Shaping a minibinder for a peptidase M15B domain

A tyrosine sits at the end of a helix on this target, and several side chains of the starting binder gather around it. The target is a peptidase M15B domain-containing protein from unclassified Candidatus Epulonipiscium, and the sequence here may be just one domain of it. All structures and binding effects below are computed estimates that experiments would have to confirm.

Target sequence: MRKILGLLTLTLITPVFANETRTDVLQEDRLYSVIINQTNTLKEEYTPINLVMPKVKFYTPGNIEKNYMELEAATHLEQMFNDAIQEGIILYAVSGYRSYERQKQLYDIAVQTYGEAQNTVAKPGQSGHQTGLVMDIVGESGHLLLQSFGNTKEGVWVRHNAHKYGFIIRYPKEKEHITGIVYEPWHIRYVGIELATYCYTNNMTLEEVDLS

Starting binder, 65 residues: KKLTDEDFEKITGNPDNRQEILDYAEENDIMPFAAFKDILRELGYDTSDLKQYKIAFLVVVEGVI

Predicted starting complex, target first:
Amino acid sequence: MRKILGLLTLTLITPVFANETRTDVLQEDRLYSVIINQTNTLKEEYTPINLVMPKVKFYTPGNIEKNYMELEAATHLEQMFNDAIQEGIILYAVSGYRSYERQKQLYDIAVQTYGEAQNTVAKPGQSGHQTGLVMDIVGESGHLLLQSFGNTKEGVWVRHNAHKYGFIIRYPKEKEHITGIVYEPWHIRYVGIELATYCYTNNMTLEEVDLS
Amino acid sequence: KKLTDEDFEKITGNPDNRQEILDYAEENDIMPFAAFKDILRELGYDTSDLKQYKIAFLVVVEGVI
């Protein structure tokens, strides 16, 4: 019952200790905890104010909309990509910020490609990409926008480490009945380190944290 | 036979195959993904559960994103 045990218990139980409930991990800055899905939508005029190009490798280099992220999310993405290099993991940013207008164009193309009943491409306002907090990623091993990305060394590394940088796998395996979206191992969402760690430790989606 | 991610990448990674899918769609007045399914059936694949490939198909074959 000495000082070492008390110190250890203070450091180990405080961040994720459930006696304070899920409220302790849902931050006052609701931007980073926002849930965008089929029922929680963004208005057409919503645009993040602080979009920047993260200093990372891009799948498609250039000063283009999809290479932008919200400033805090971008800063943590840079840290994640840089730390991954030290472990021999090379990541590329594929698609980040997407405006309401661009989402509408993609939605229209998807209807033309798959028919009116398609649900592959989200309706405008229903995409987390409009928050600026999302980045689709790929690794040097390839598997661009395929579920098998999750089995590459890059996909495995991201799944186990993204929470350390404030990112979650927004659409994890076997959670489609909750999120409405199939497993997307490439689709990471910034929520802040505290909430990301909570989701990772408890195997929870944002929806599950909100309901708990 | 079930389509694997390796098969998908091999088929759609070839520019000639991508063009064949788009040409087939135009010739038959059908959507590109329907053309892709027709071609896959001709190759002996089961096409009943391909939802996981739709995003990648859009990006790689239609050149979107």

That tyrosine is the target's Tyr114. The binder's fourth helix reaches both it and a target loop carrying Leu144, Leu145 and Leu146, with support from the first and third helices. Each new design mutates the best one so far, which we call the working design.

The first design combines S48D and I55D. Binder Ser48 lies in a loop with no steady target contact, while Ile55, in the fourth helix, rests against target Thr120 and Leu145. The predicted effect on binding is unfavorable, and no reliable bound arrangement emerges. Burying a charge beside leucine is a plausible cause, though the two mutations are not tested separately.

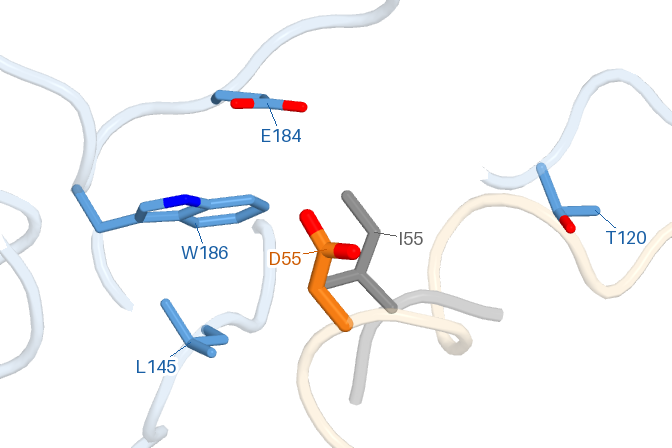
I55D near target Thr120 and Leu145, with the old side chain gray, the new one orange and target residues blue. The close-ups each come from a single predicted structure, whose polar contacts are dashed; a bond that most other predictions lack is treated as absent in the text.

F57W enlarges a fourth-helix ring that lies against target Thr113 and Tyr114. Introducing it leaves the computed affinity about the same. Tryptophan only grazes those residues, and binder Met31 loses its contact with Thr113, so the extra bulk seems to buy nothing. Phe57 stays.

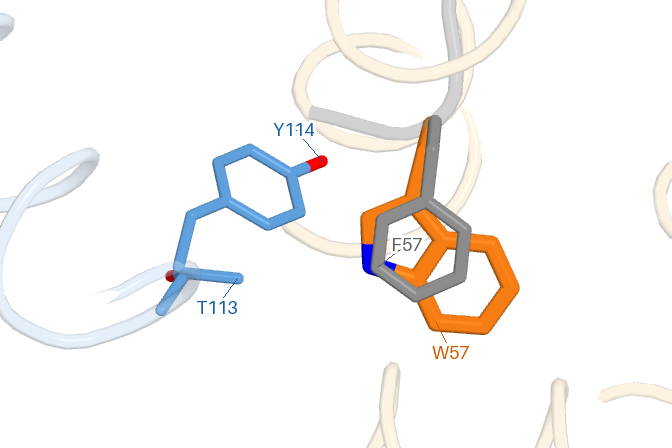
F57W beside target Thr113 and Tyr114.

Next, F57L is paired with L58W. Both original residues touch target Thr113, and the backbone of binder Leu58 hydrogen-bonds to target Tyr114. According to the prediction, the pair makes the binder worse at holding the target. The complex is too uncertain to show whether the lost ring or the added bulk is responsible.

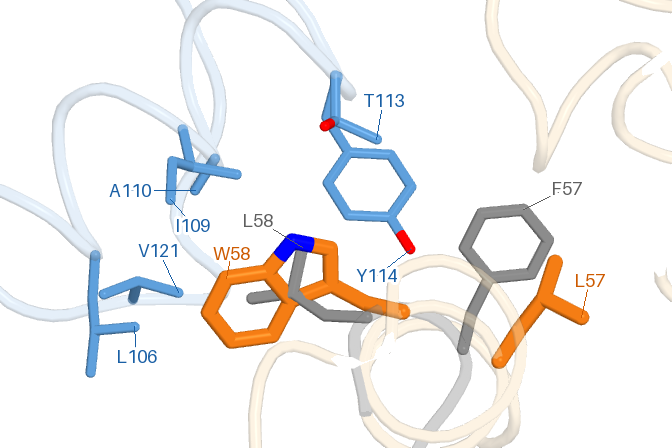
F57L and L58W near target Ile109, Thr113 and Tyr114.

F8L shrinks a first-helix residue that leans on target Leu146. Following this mutation, the binder is expected to bind more weakly, and it cannot be placed with confidence. Leucine may be too small to cover the surface that the ring covers.

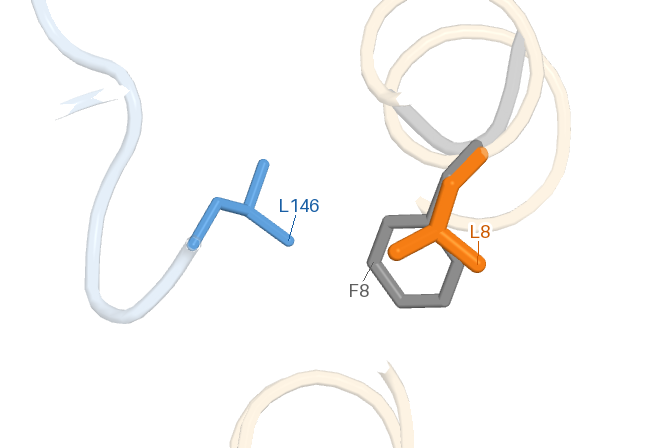
F8L beside target Leu146.

K54F replaces a fourth-helix lysine that lies along target Tyr114 and Thr120, with its backbone hydrogen-bonded to the tyrosine. Predicted binding moves sharply upward, and this becomes the working design. The binder shifts, and the ring settles among target Ile109, Ala110, Thr113, Tyr114, Thr120 and Val121. Binder Val59 and Ile65 gain contacts with target Leu144 and Leu106 respectively, while binder Lys51 loses its salt bridge to target Glu176. The largely nonpolar pocket probably suits a ring much better than a flexible, charged chain.

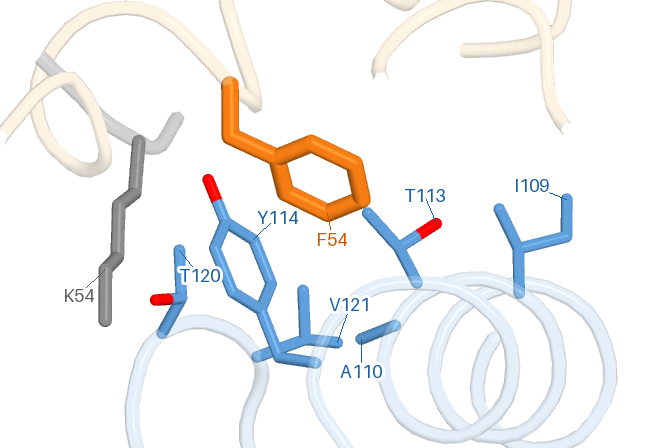
K54F among target Ile109, Ala110, Thr113, Tyr114, Thr120 and Val121.

Two positions along, A56E changes an alanine that sits against target Leu145. The computed effect on binding is strongly unfavorable, with no trustworthy placement of the binder. There is probably little room here for a long, charged side chain.

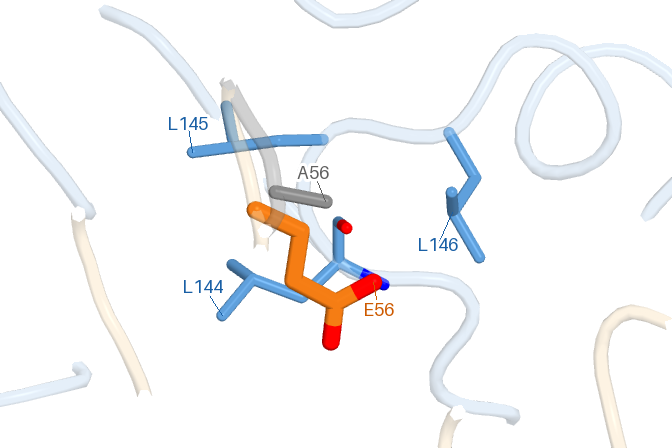
A56E beside target Leu144, Leu145 and Leu146.

A56S gives the same alanine a hydroxyl group. Introducing it increases the predicted affinity, and it joins K54F in the working design. Serine keeps the contact with target Leu145 and hydrogen-bonds to the backbone of Leu144. It appears small enough to fit while reaching a polar partner in an otherwise greasy stretch.

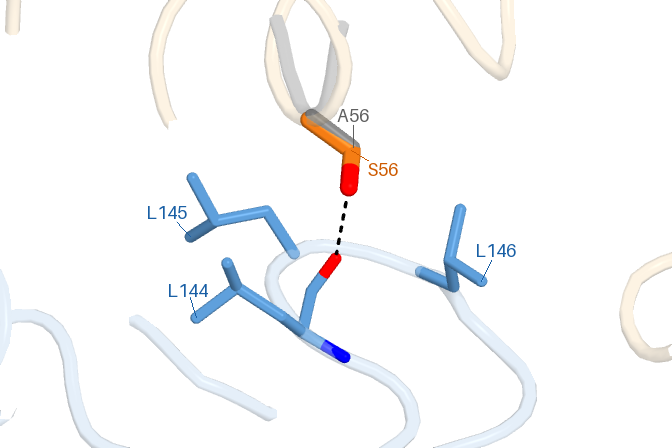
A56S beside target Leu144, Leu145 and Leu146.

K51A trims a fourth-helix lysine that now rests on target Tyr114. By the prediction, the binder is about as good at holding the target as before. Alanine only brushes target Tyr114 and Thr120, suggesting that the lysine's contact is worth little. The working design keeps Lys51.

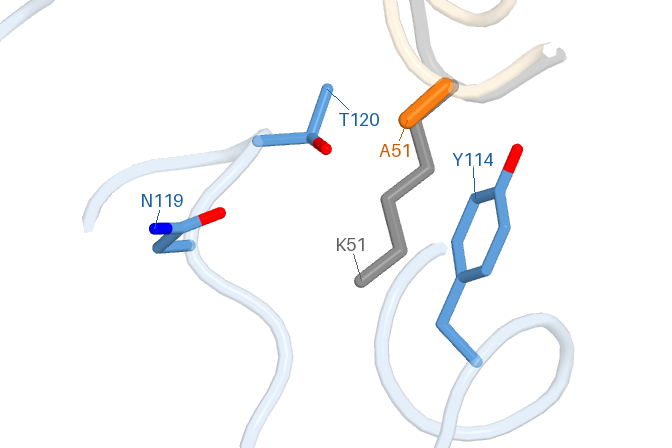
K51A near target Tyr114, Asn119 and Thr120.

Q52G and V59Y come together in the fourth helix. Binder Gln52 hardly reaches target Leu145 and Leu146, while Val59 touches Leu144, Leu145 and the target's own Tyr59. With both mutations, the binder is predicted to bind more strongly, and both are carried forward. Gly52 remains peripheral. The new tyrosine keeps valine's partners, adds target Val94 and hydrogen-bonds to target Thr60, while binder Met31 picks up target Ile109. The tyrosine's longer reach is an appealing explanation, but the gain belongs to the pair.

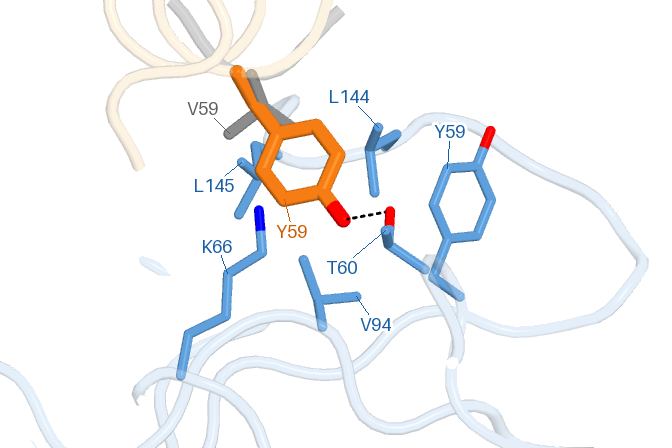
V59Y among target Tyr59, Thr60, Val94, Leu144 and Leu145.

F8M and I55M put methionine at two binder contacts, one with target Leu146 and the other with Thr120 and Leu145. Modelled binding goes steeply downward. Both methionines only skim their partners. Being hydrophobic seems insufficient, and the shape of the ring, the branched chain or both may matter.

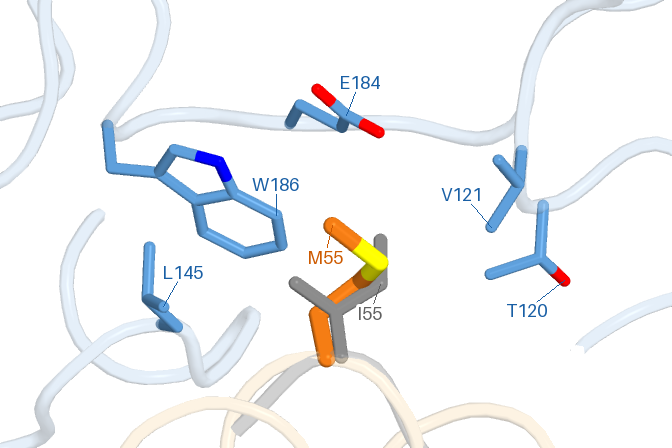
I55M near target Thr120, Val121 and Leu145.

I65S alters the binder's terminal residue, which touches target Leu106 and makes a backbone hydrogen bond to target Lys66. The predicted effect is unfavorable. The Leu106 contact disappears, and the backbone bonds to target Arg98 instead. Binder Val64 loses its backbone bond to target Arg102, although binder Tyr59 gains a bond to Lys66. Isoleucine likely helps pin the tail in place.

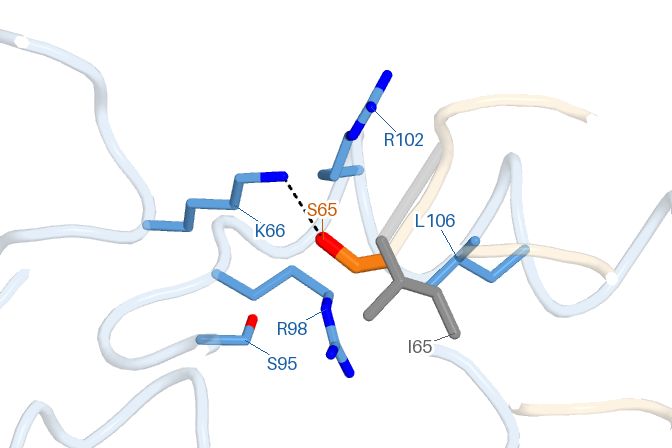
I65S near target Lys66, Arg98, Arg102 and Leu106.

L58H swaps a fourth-helix leucine that by now only grazes target Ile109. Introducing it greatly decreases the computed affinity. Histidine actually makes fuller contact with Ile109, so the contacts do not explain the loss.

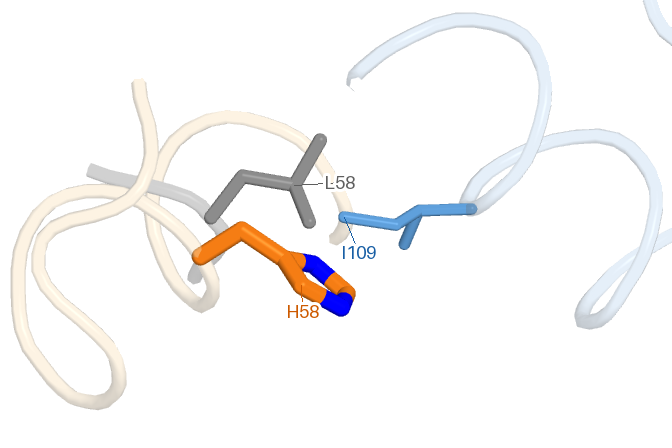
L58H beside target Ile109.

L50Y changes a binder loop residue in glancing contact with target Tyr114. According to the prediction, the binder holds the target about equally well. Tyrosine is just as marginal, probably lying too far out to contribute, and Leu50 stays.

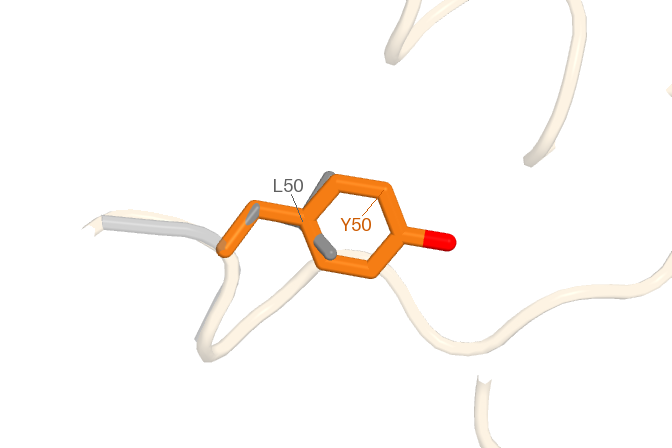
L50Y, with no target residue close enough to be drawn.

F33Y adds a hydroxyl to a third-helix ring resting on target Thr113 and Tyr114. Afterward, the binder is expected to bind about as strongly as before. The contacts are unchanged, and the hydroxyl apparently finds no partner. Phe33 is retained.

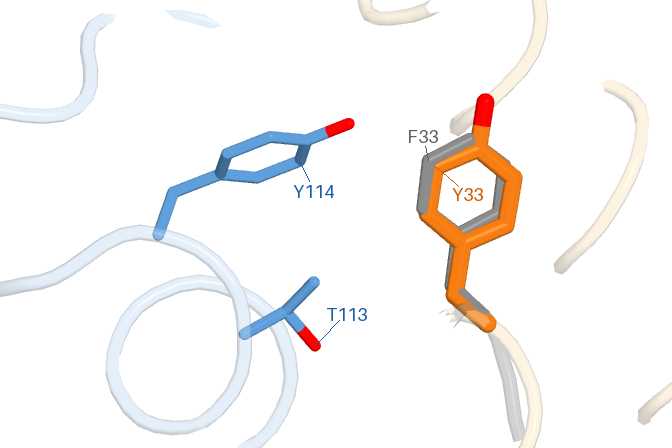
F33Y beside target Thr113 and Tyr114.

S56G removes the binder serine that bonds to the backbone of target Leu144 and touches Leu145 and Leu146. Predicted binding moves downward. The hydrogen bond is gone and only faint contact remains. Glycine may also loosen the helix.

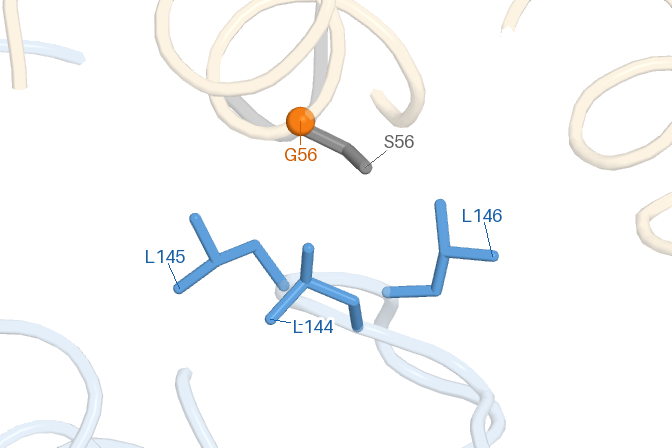
S56G beside target Leu144, Leu145 and Leu146.

F54E and S56A change both the binder ring lodged between target Ala110, Tyr114 and Val121 and the serine bonded to target Leu144. The computed effect is strongly unfavorable. Glutamate hydrogen-bonds to target Thr120 and, through its backbone, to Tyr114, but gives up Ala110, Thr113 and Val121. Alanine loses the Leu144 bond. Given the earlier single mutations at these positions, both changes probably contribute.

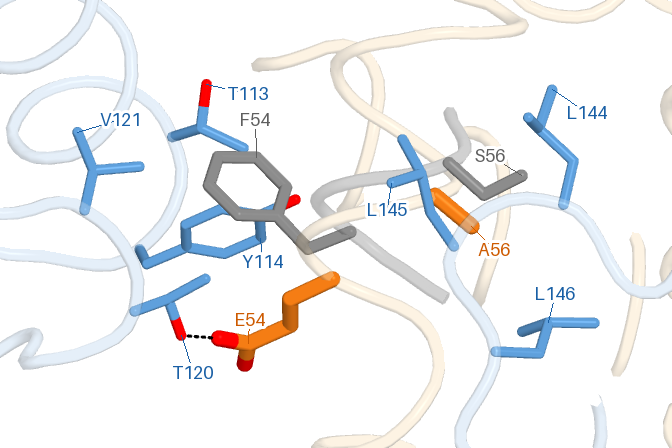
F54E and S56A near target Tyr114, Thr120, Leu144 and Leu145.

The best design overall carries Q52G, K54F, A56S and V59Y. It is predicted to bind far better than the starting binder, and its interface is modelled with confidence.

Final sequence: KKLTDEDFEKITGNPDNRQEILDYAEENDIMPFAAFKDILRELGYDTSDLKGYFISFLYVVEGVI

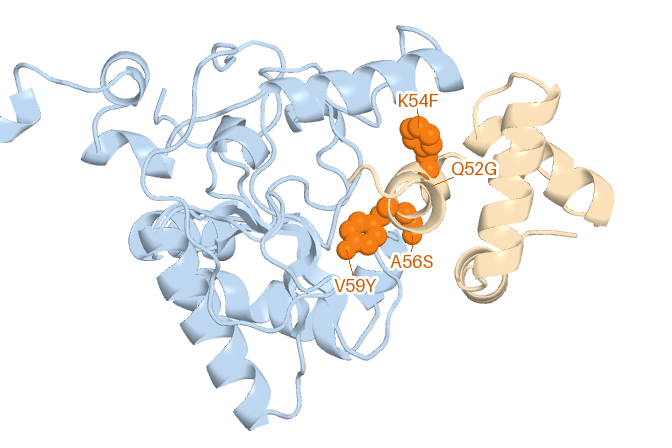
The whole final complex, with the target pale blue, the binder pale orange and side chains that differ from the start as orange spheres.

The predictions favor an interface built around the binder's fourth helix. Position 54 wants a nonpolar ring for the pocket beside target Tyr114, and position 56 a small side chain that can hydrogen-bond to the backbone of target Leu144. Tyrosine at 59, tested only alongside Gly52, extends the interface to target Val94 and Thr60. Binder Phe8 and Ile65 are worth keeping against target Leu146 and Leu106. So is Leu58, and probably Ile55, although that residue is only ever changed in pairs.

The substitutions tried at binder positions 33, 50 and 51, and tryptophan at 57, make little predicted difference. The things to avoid are charge at 54 or 56 and probably 55, glycine at 56, histidine at 58, and smaller side chains at 8 and 65, where the binder covers the target's leucines.